The target, a monooxygenase from Alphaproteobacteria: MPVILQVNYTPSDKQSRQAPQDRIESAKAIAKLPGLLWKVWIEDSASNTRGGIYLFENLDSAKAWGDGVLATRLAEGGGSDVSIRYFDVNEEPSVITRAPLAQLLQAA

The starting design, a 73-residue minibinder: SVDLDNVSPADVRAMLAEAKALVDAAGLKAYRREYKKIERMFKEGKPKRNVLQMLENLRIFVKAFPGNDSPGQ

A model of the two together, with the target as the first chain:
Amino acid sequence: MPVILQVNYTPSDKQSRQAPQDRIESAKAIAKLPGLLWKVWIEDSASNTRGGIYLFENLDSAKAWGDGVLATRLAEGGGSDVSIRYFDVNEEPSVITRAPLAQLLQAA
Amino acid sequence: SVDLDNVSPADVRAMLAEAKALVDAAGLKAYRREYKKIERMFKEGKPKRNVLQMLENLRIFVKAFPGNDSPGQ
């Protein structure tokens, strides 16, 4: 069952000054995560919020990232209001609204 | 995955040792904390599949960012 991992945080001054190239290199590393189907990077300057919306193949894969390296690095980065949440996908209505739930599944 | 289910406890210990070497060489607190968490999960008998997946995620990021505590997320 695919799972959404939703991450939001208020960046520290150090995190806010990260170069766009650092995000591109992070994207290349994140693309290698087992079980990741896709990620959308999100930000809102009005609320000073950064984050990501990830779709994983299953909860175990999502938690291996979100409870693992991600949580530890966000805690060390000095940001605040860190939110890491997991959602089961309500698949039928999501498909009706054209959510890309399984377009890029890779056979192992 | 069938491949993840074929990994022995000795294989997990070898992968922990490899990850530890990478983490120690990097010398960054975030990576050390994550390594210790994963090592504890293994010693507590958590499923080997979950331990290995967390180890692979750690390895991916230590190799990509050996000197950076706060890459883009």

The site lay mainly on two target helices, one carrying Ser26, Ala29 and Leu33, the other running from Asp60 to Glu76. The binder met them with its second and third helices, while its C-terminal tail reached toward the target's strand residues Tyr9 and Lys39. All structures, and the effect of every mutation on binding, came from computational prediction rather than measurement.

The first variant combined I60S and G72L. The binder's Ile60, in helix 3, had rested against target Ala29, Lys32 and Leu33, and its Gly72, in the tail, had made a backbone hydrogen bond to target Ser26. The pair was predicted to make the binder far inferior to the starting design. Ser60 found no lasting partner, while Leu72 lay against target Ser26, Trp65 and Arg73 without the hydrogen bond. Losing the isoleucine's nonpolar packing was a plausible cause, but neither mutation was tested alone.

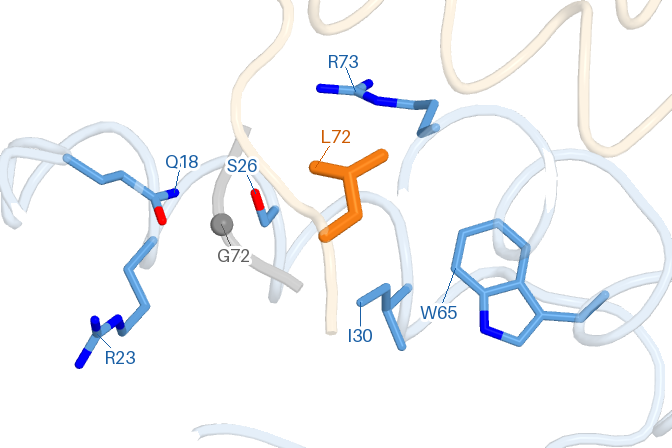
G72L, with the old residue in gray, the new in orange, and target residues including Ser26, Trp65 and Arg73 in blue. These views use one predicted model apiece and draw its polar contacts as dashes; the discussion ignores those that don't recur across predictions.

M54F replaced a helix 3 methionine that had touched target Ala64. This binder was predicted to bind far more strongly than the start and became the working design. Phe54 spread across target Lys63, Ala64, Asp67 and Gly68. Alanine and glycine leave a shallow patch on a helix, which a flat ring probably covered better than a flexible chain.

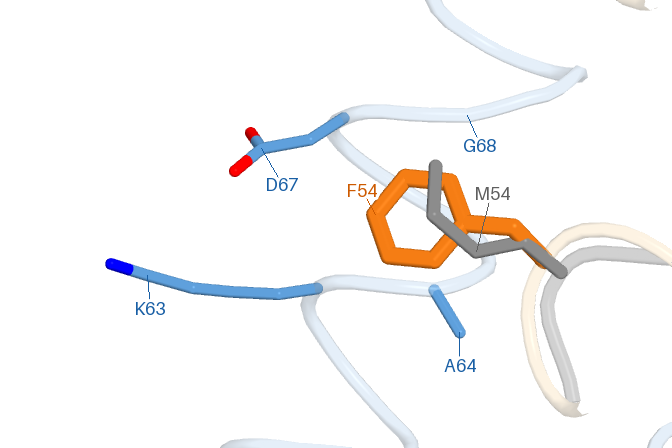
M54F beside target Lys63, Ala64, Asp67 and Gly68.

E56L and D69A came together. The binder's Glu56, in helix 3, had leaned on target Pro34, and its tail residue Asp69 had grazed target Arg73. Predicted affinity sank far below that of the working design. Neither new residue kept a stable target contact. Losing the Pro34 packing or the negative charges may have mattered, though the two mutations could not be separated.

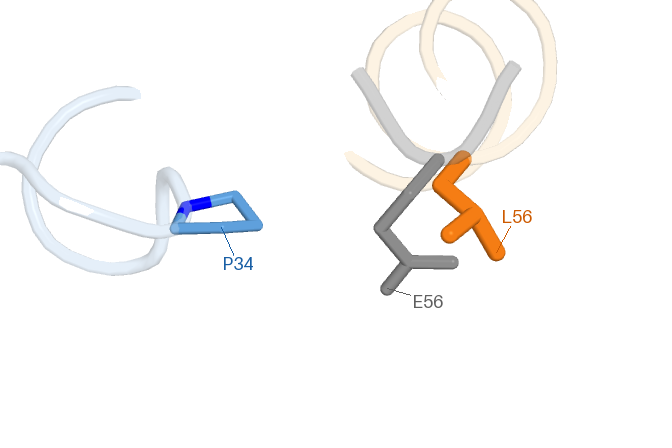
E56L near target Pro34.

F54R exchanged the ring covering target Lys63, Ala64, Asp67 and Gly68 for arginine. Judged against the working design, the modelled hold was looser. Arg54 hydrogen-bonded to the backbone of target Asp67 but packed only against Ala64, and binder Glu34 lost its hydrogen bonds. The new polar link apparently could not replace the ring's broad coverage.

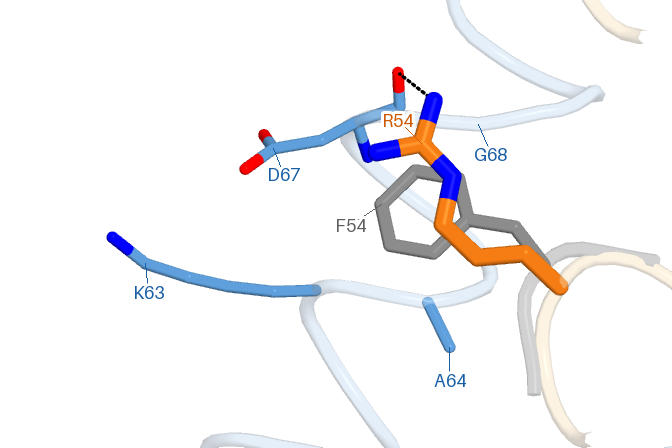
F54R with target Lys63, Ala64, Asp67 and Gly68.

E34R was paired with F61Y. In binder helix 2, Glu34 had lain against target Gly68, Val69 and Thr72, hydrogen-bonding to Thr72 and the Val69 backbone. In helix 3, Phe61 had nestled among target Ala29, Ile30, Trp65, Val69 and Arg73. The variant was modelled as a severely compromised binder. Arg34 kept the bond to target Thr72 but shifted its backbone bonding to Asp67 and Gly68, while binder Lys37 lost its bond to that aspartate. Tyr61 hydrogen-bonded to target Ser26 and Arg73 and left Ile30. Either the charge reversal or the added hydroxyl could have been responsible.

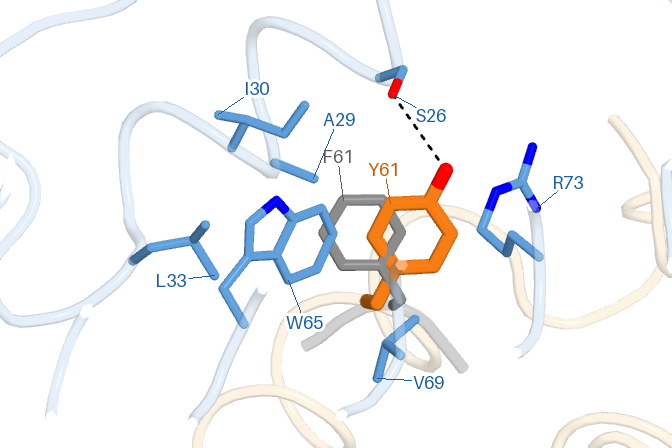
F61Y among target Ser26, Ala29, Ile30, Trp65, Val69 and Arg73.

S70N altered a tail serine whose backbone had hydrogen-bonded to target Gln18. It left the binder's predicted binding on par with the working design. Asn70 kept that bond, touched target Lys14 and bonded to its backbone, and neighboring tail residues gained polar contacts. Such contacts compete with water, which may explain the lack of benefit.

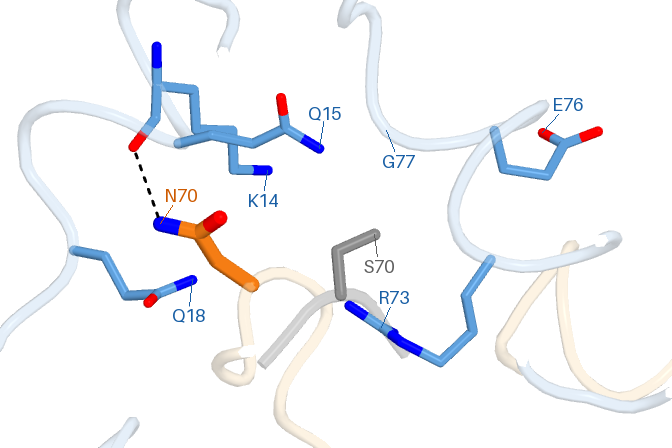
S70N near target Lys14, Gln15 and Gln18.

L58E put a charge where a helix 3 leucine had packed against target Val69. This binder was expected to bind more weakly than the working design. Glu58 only brushed the valine, probably because a carboxylate is a poor partner for a nonpolar side chain.

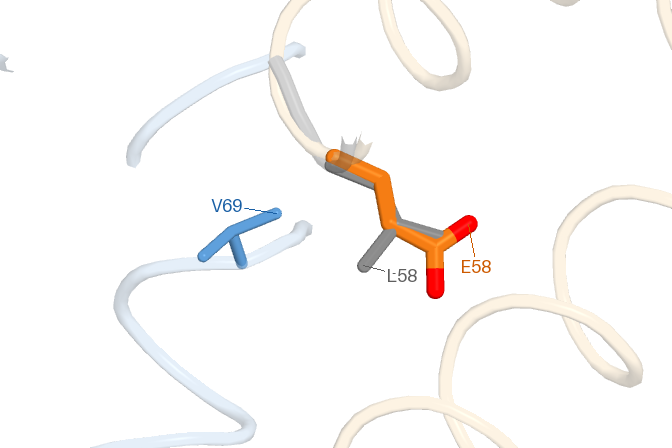
L58E opposite target Val69.

D69E lengthened the tail aspartate that had made glancing contact with target Arg73. Computed affinity stayed about level with the working design. Glu69 sat near the like-charged target Glu76, a repulsion that a flexible tail could perhaps accommodate.

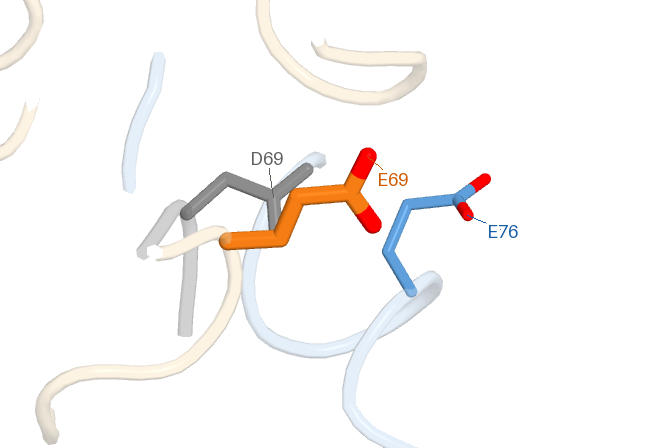
D69E near target Glu76.

E34F removed the helix 2 glutamate that had hydrogen-bonded to target Thr72 and the Val69 backbone. The predicted hold was far looser than the working design's. Phe34 still touched target Gly68 and Val69 but made neither bond, and binder Lys29 and Arg33 stopped packing against target Glu76. This suggested that the glutamate's polar contacts helped seat helix 2.

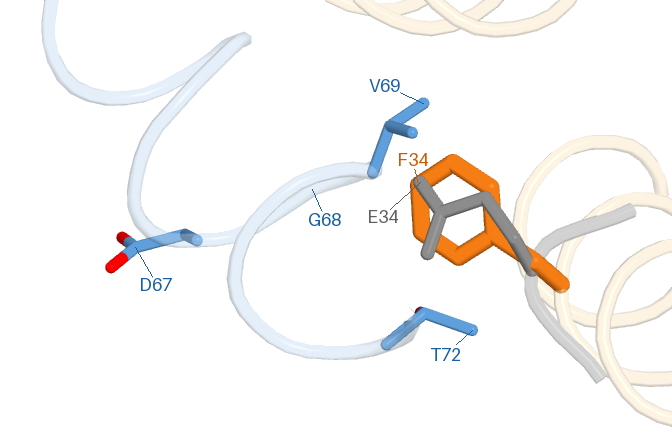
E34F with target Asp67, Gly68, Val69 and Thr72.

Q73F changed the binder's terminal glutamine, which had touched target Tyr9 and bonded through its backbone to target Lys39. The variant was modelled as an improved binder and became the working design, now carrying M54F and Q73F. Phe73 settled against target Trp65, Leu70, Arg73 and Leu74, with a backbone hydrogen bond to Tyr9, and binder Tyr31 also engaged target Arg73. Burying a ring in this largely hydrophobic pocket probably anchored the tail.

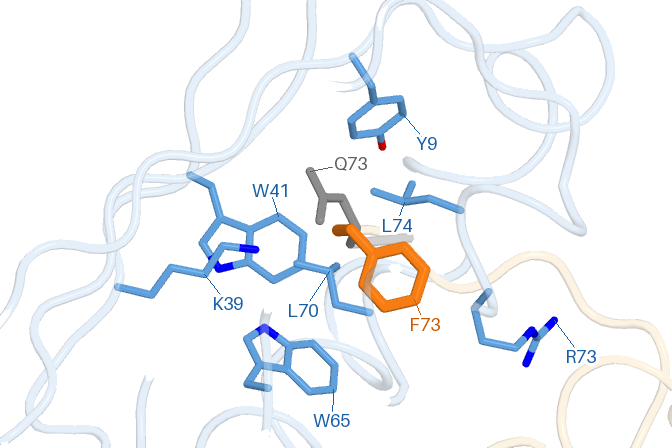
Q73F among target Tyr9, Lys39, Trp65, Leu70, Arg73 and Leu74.

L58W and S70H replaced the binder leucine facing target Val69 and the tail serine bonded to target Gln18. Together they were predicted to make the binder far inferior to the working design. Trp58 reached target Val69 and Thr72, and His70 added a hydrogen bond to target Gln15. However, binder Tyr31 lost target Arg73, and binder Glu34 lost target Gly68. The bulky tryptophan may have crowded helix 2, although the histidine's share was unknown.

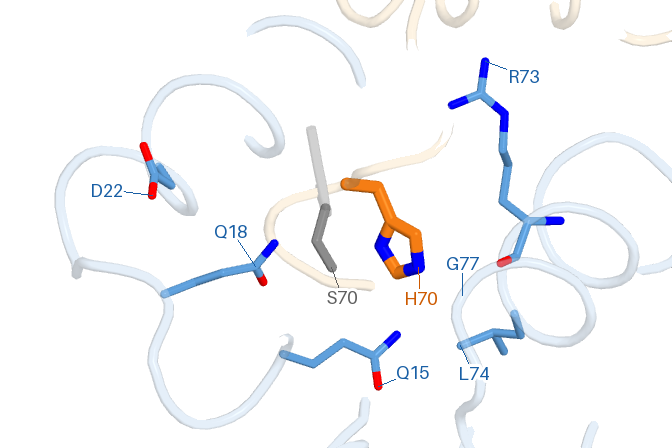
S70H near target Gln15, Gln18 and Arg73.

S70M offered a long nonpolar side chain in place of the same serine, whose link had been to target Gln18. This binder was predicted to bind about as strongly as the working design. Met70 kept the backbone bond and touched target Gln15, Arg73 and Gly78. As with asparagine, extra side-chain contact here seemed to add little.

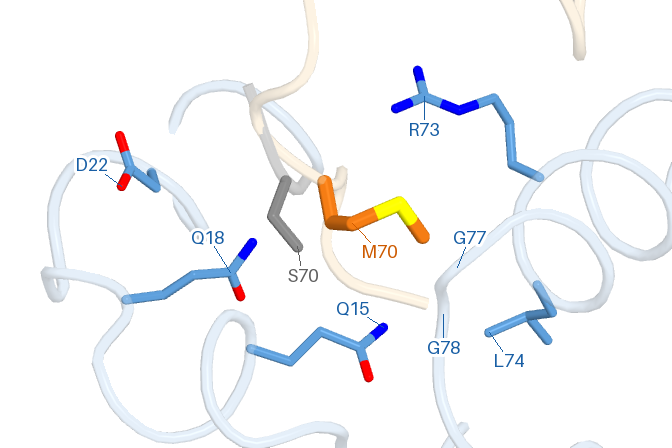
S70M with target Gln15, Gln18, Arg73 and Gly78.

Q53N shortened a helix 3 glutamine that had rested on target Asp60. Expected affinity remained roughly level with the working design. Asn53 only skimmed target Pro34, Ser61 and Ala64, while binder Asn50 took up the Asp60 contact. The glutamine had presumably contributed little that could not be replaced.

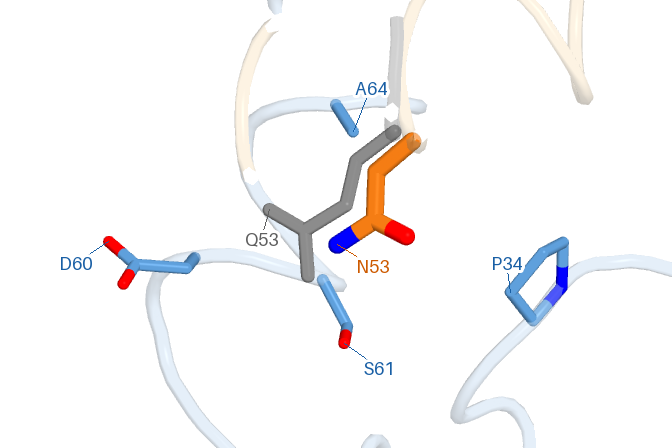
Q53N near target Pro34, Asp60, Ser61 and Ala64.

F61Y, this time alone, added a hydroxyl to the ring lying among target Ala29, Ile30, Trp65 and Val69. Against the working design, the modelled hold was neither clearly firmer nor looser. Tyr61 gained a hydrogen bond to target Ser26 but gave up Ile30 and Val69, apparently an even trade. That pointed to E34R as the likelier problem in the earlier pair, though the background now included Q73F.

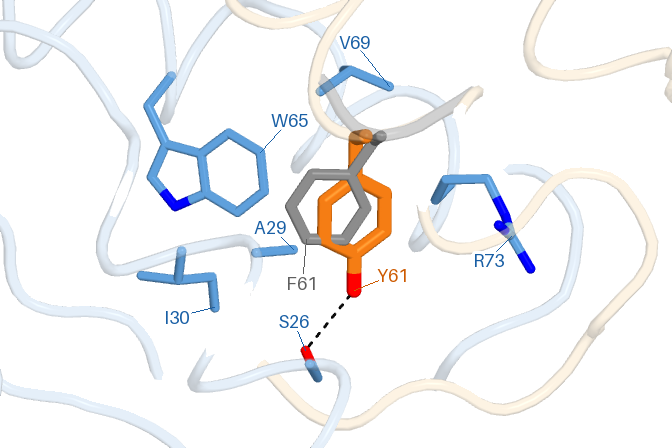
F61Y with target Ser26, Ala29, Ile30, Trp65 and Val69.

F54Y added a hydroxyl to the ring spanning target Lys63, Ala64, Asp67 and Gly68. In the predictions, the variant was roughly equivalent to the working design. Tyr54 hydrogen-bonded to the backbone of target Lys63 and still covered the rest of the patch. Given the methionine and arginine results, the aromatic ring seemed to be what mattered.

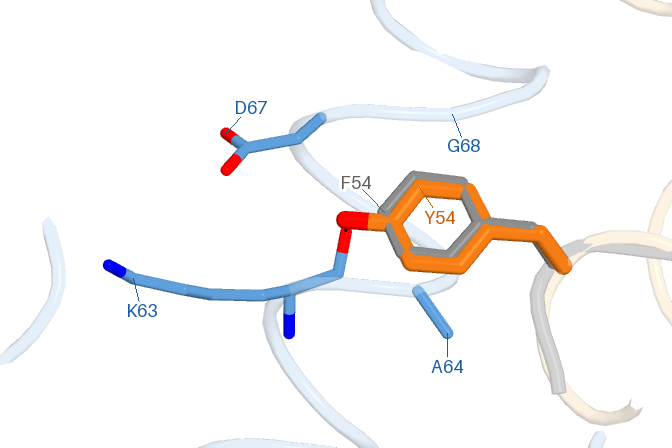
F54Y beside target Lys63, Ala64, Asp67 and Gly68.

L52A and Q53L changed neighbors in binder helix 3, where Leu52 had made no sustained target contact and Gln53 had touched target Asp60. The pair was predicted to make the binder superior to the working design, and both were kept. Ala52 stayed clear of the target, while Leu53 bridged target Pro34 and Asp60, which binder Leu4 and Asn50, respectively, now also touched. Added nonpolar packing around the proline was a plausible reason, but neither mutation was isolated.

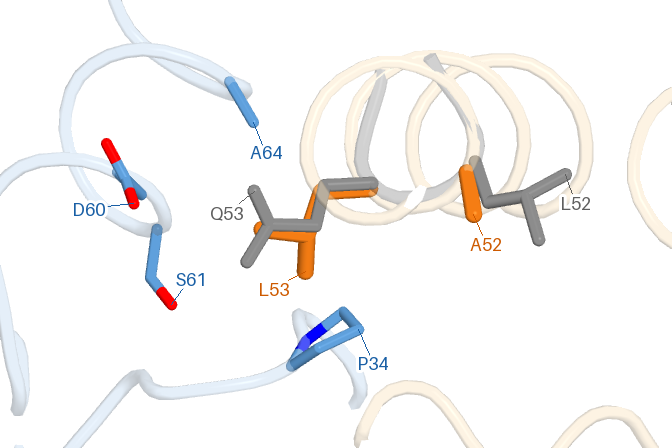
Q53L and L52A with target Pro34, Asp60, Ser61 and Ala64.

The best design overall carried L52A, Q53L, M54F and Q73F. It had a confidently modelled interface and was predicted to bind far better than the start.

Its sequence: SVDLDNVSPADVRAMLAEAKALVDAAGLKAYRREYKKIERMFKEGKPKRNVALFLENLRIFVKAFPGNDSPGF

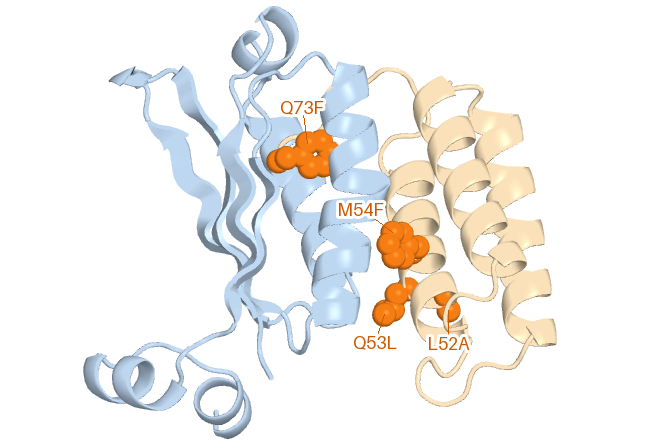
The whole final complex, with the target in pale blue, the binder in pale orange and the side chains that differ from the start as orange spheres.

The predictions favored a largely hydrophobic face on binder helix 3. Phenylalanine or tyrosine suited both position 54, over target Ala64 and Gly68, and position 61, against target Ala29 and Trp65. They also favored binder Leu58 on target Val69 and, on evidence from paired mutations only, binder Ile60 by target Leu33, and binder Glu56 and Leu53 (with Ala52) by target Pro34. Helix 2 did best with Glu34 hydrogen-bonding to target Thr72, and the tail with Phe73 against target Trp65, Leu70 and Leu74. Glutamate at binder position 69 and asparagine or methionine at 70 were tolerated without gain.

The predictions argued against arginine at binder position 54, glutamate at 58, and phenylalanine or probably arginine at 34. The pairs I60S with G72L, E56L with D69A, and L58W with S70H were also strongly disfavored.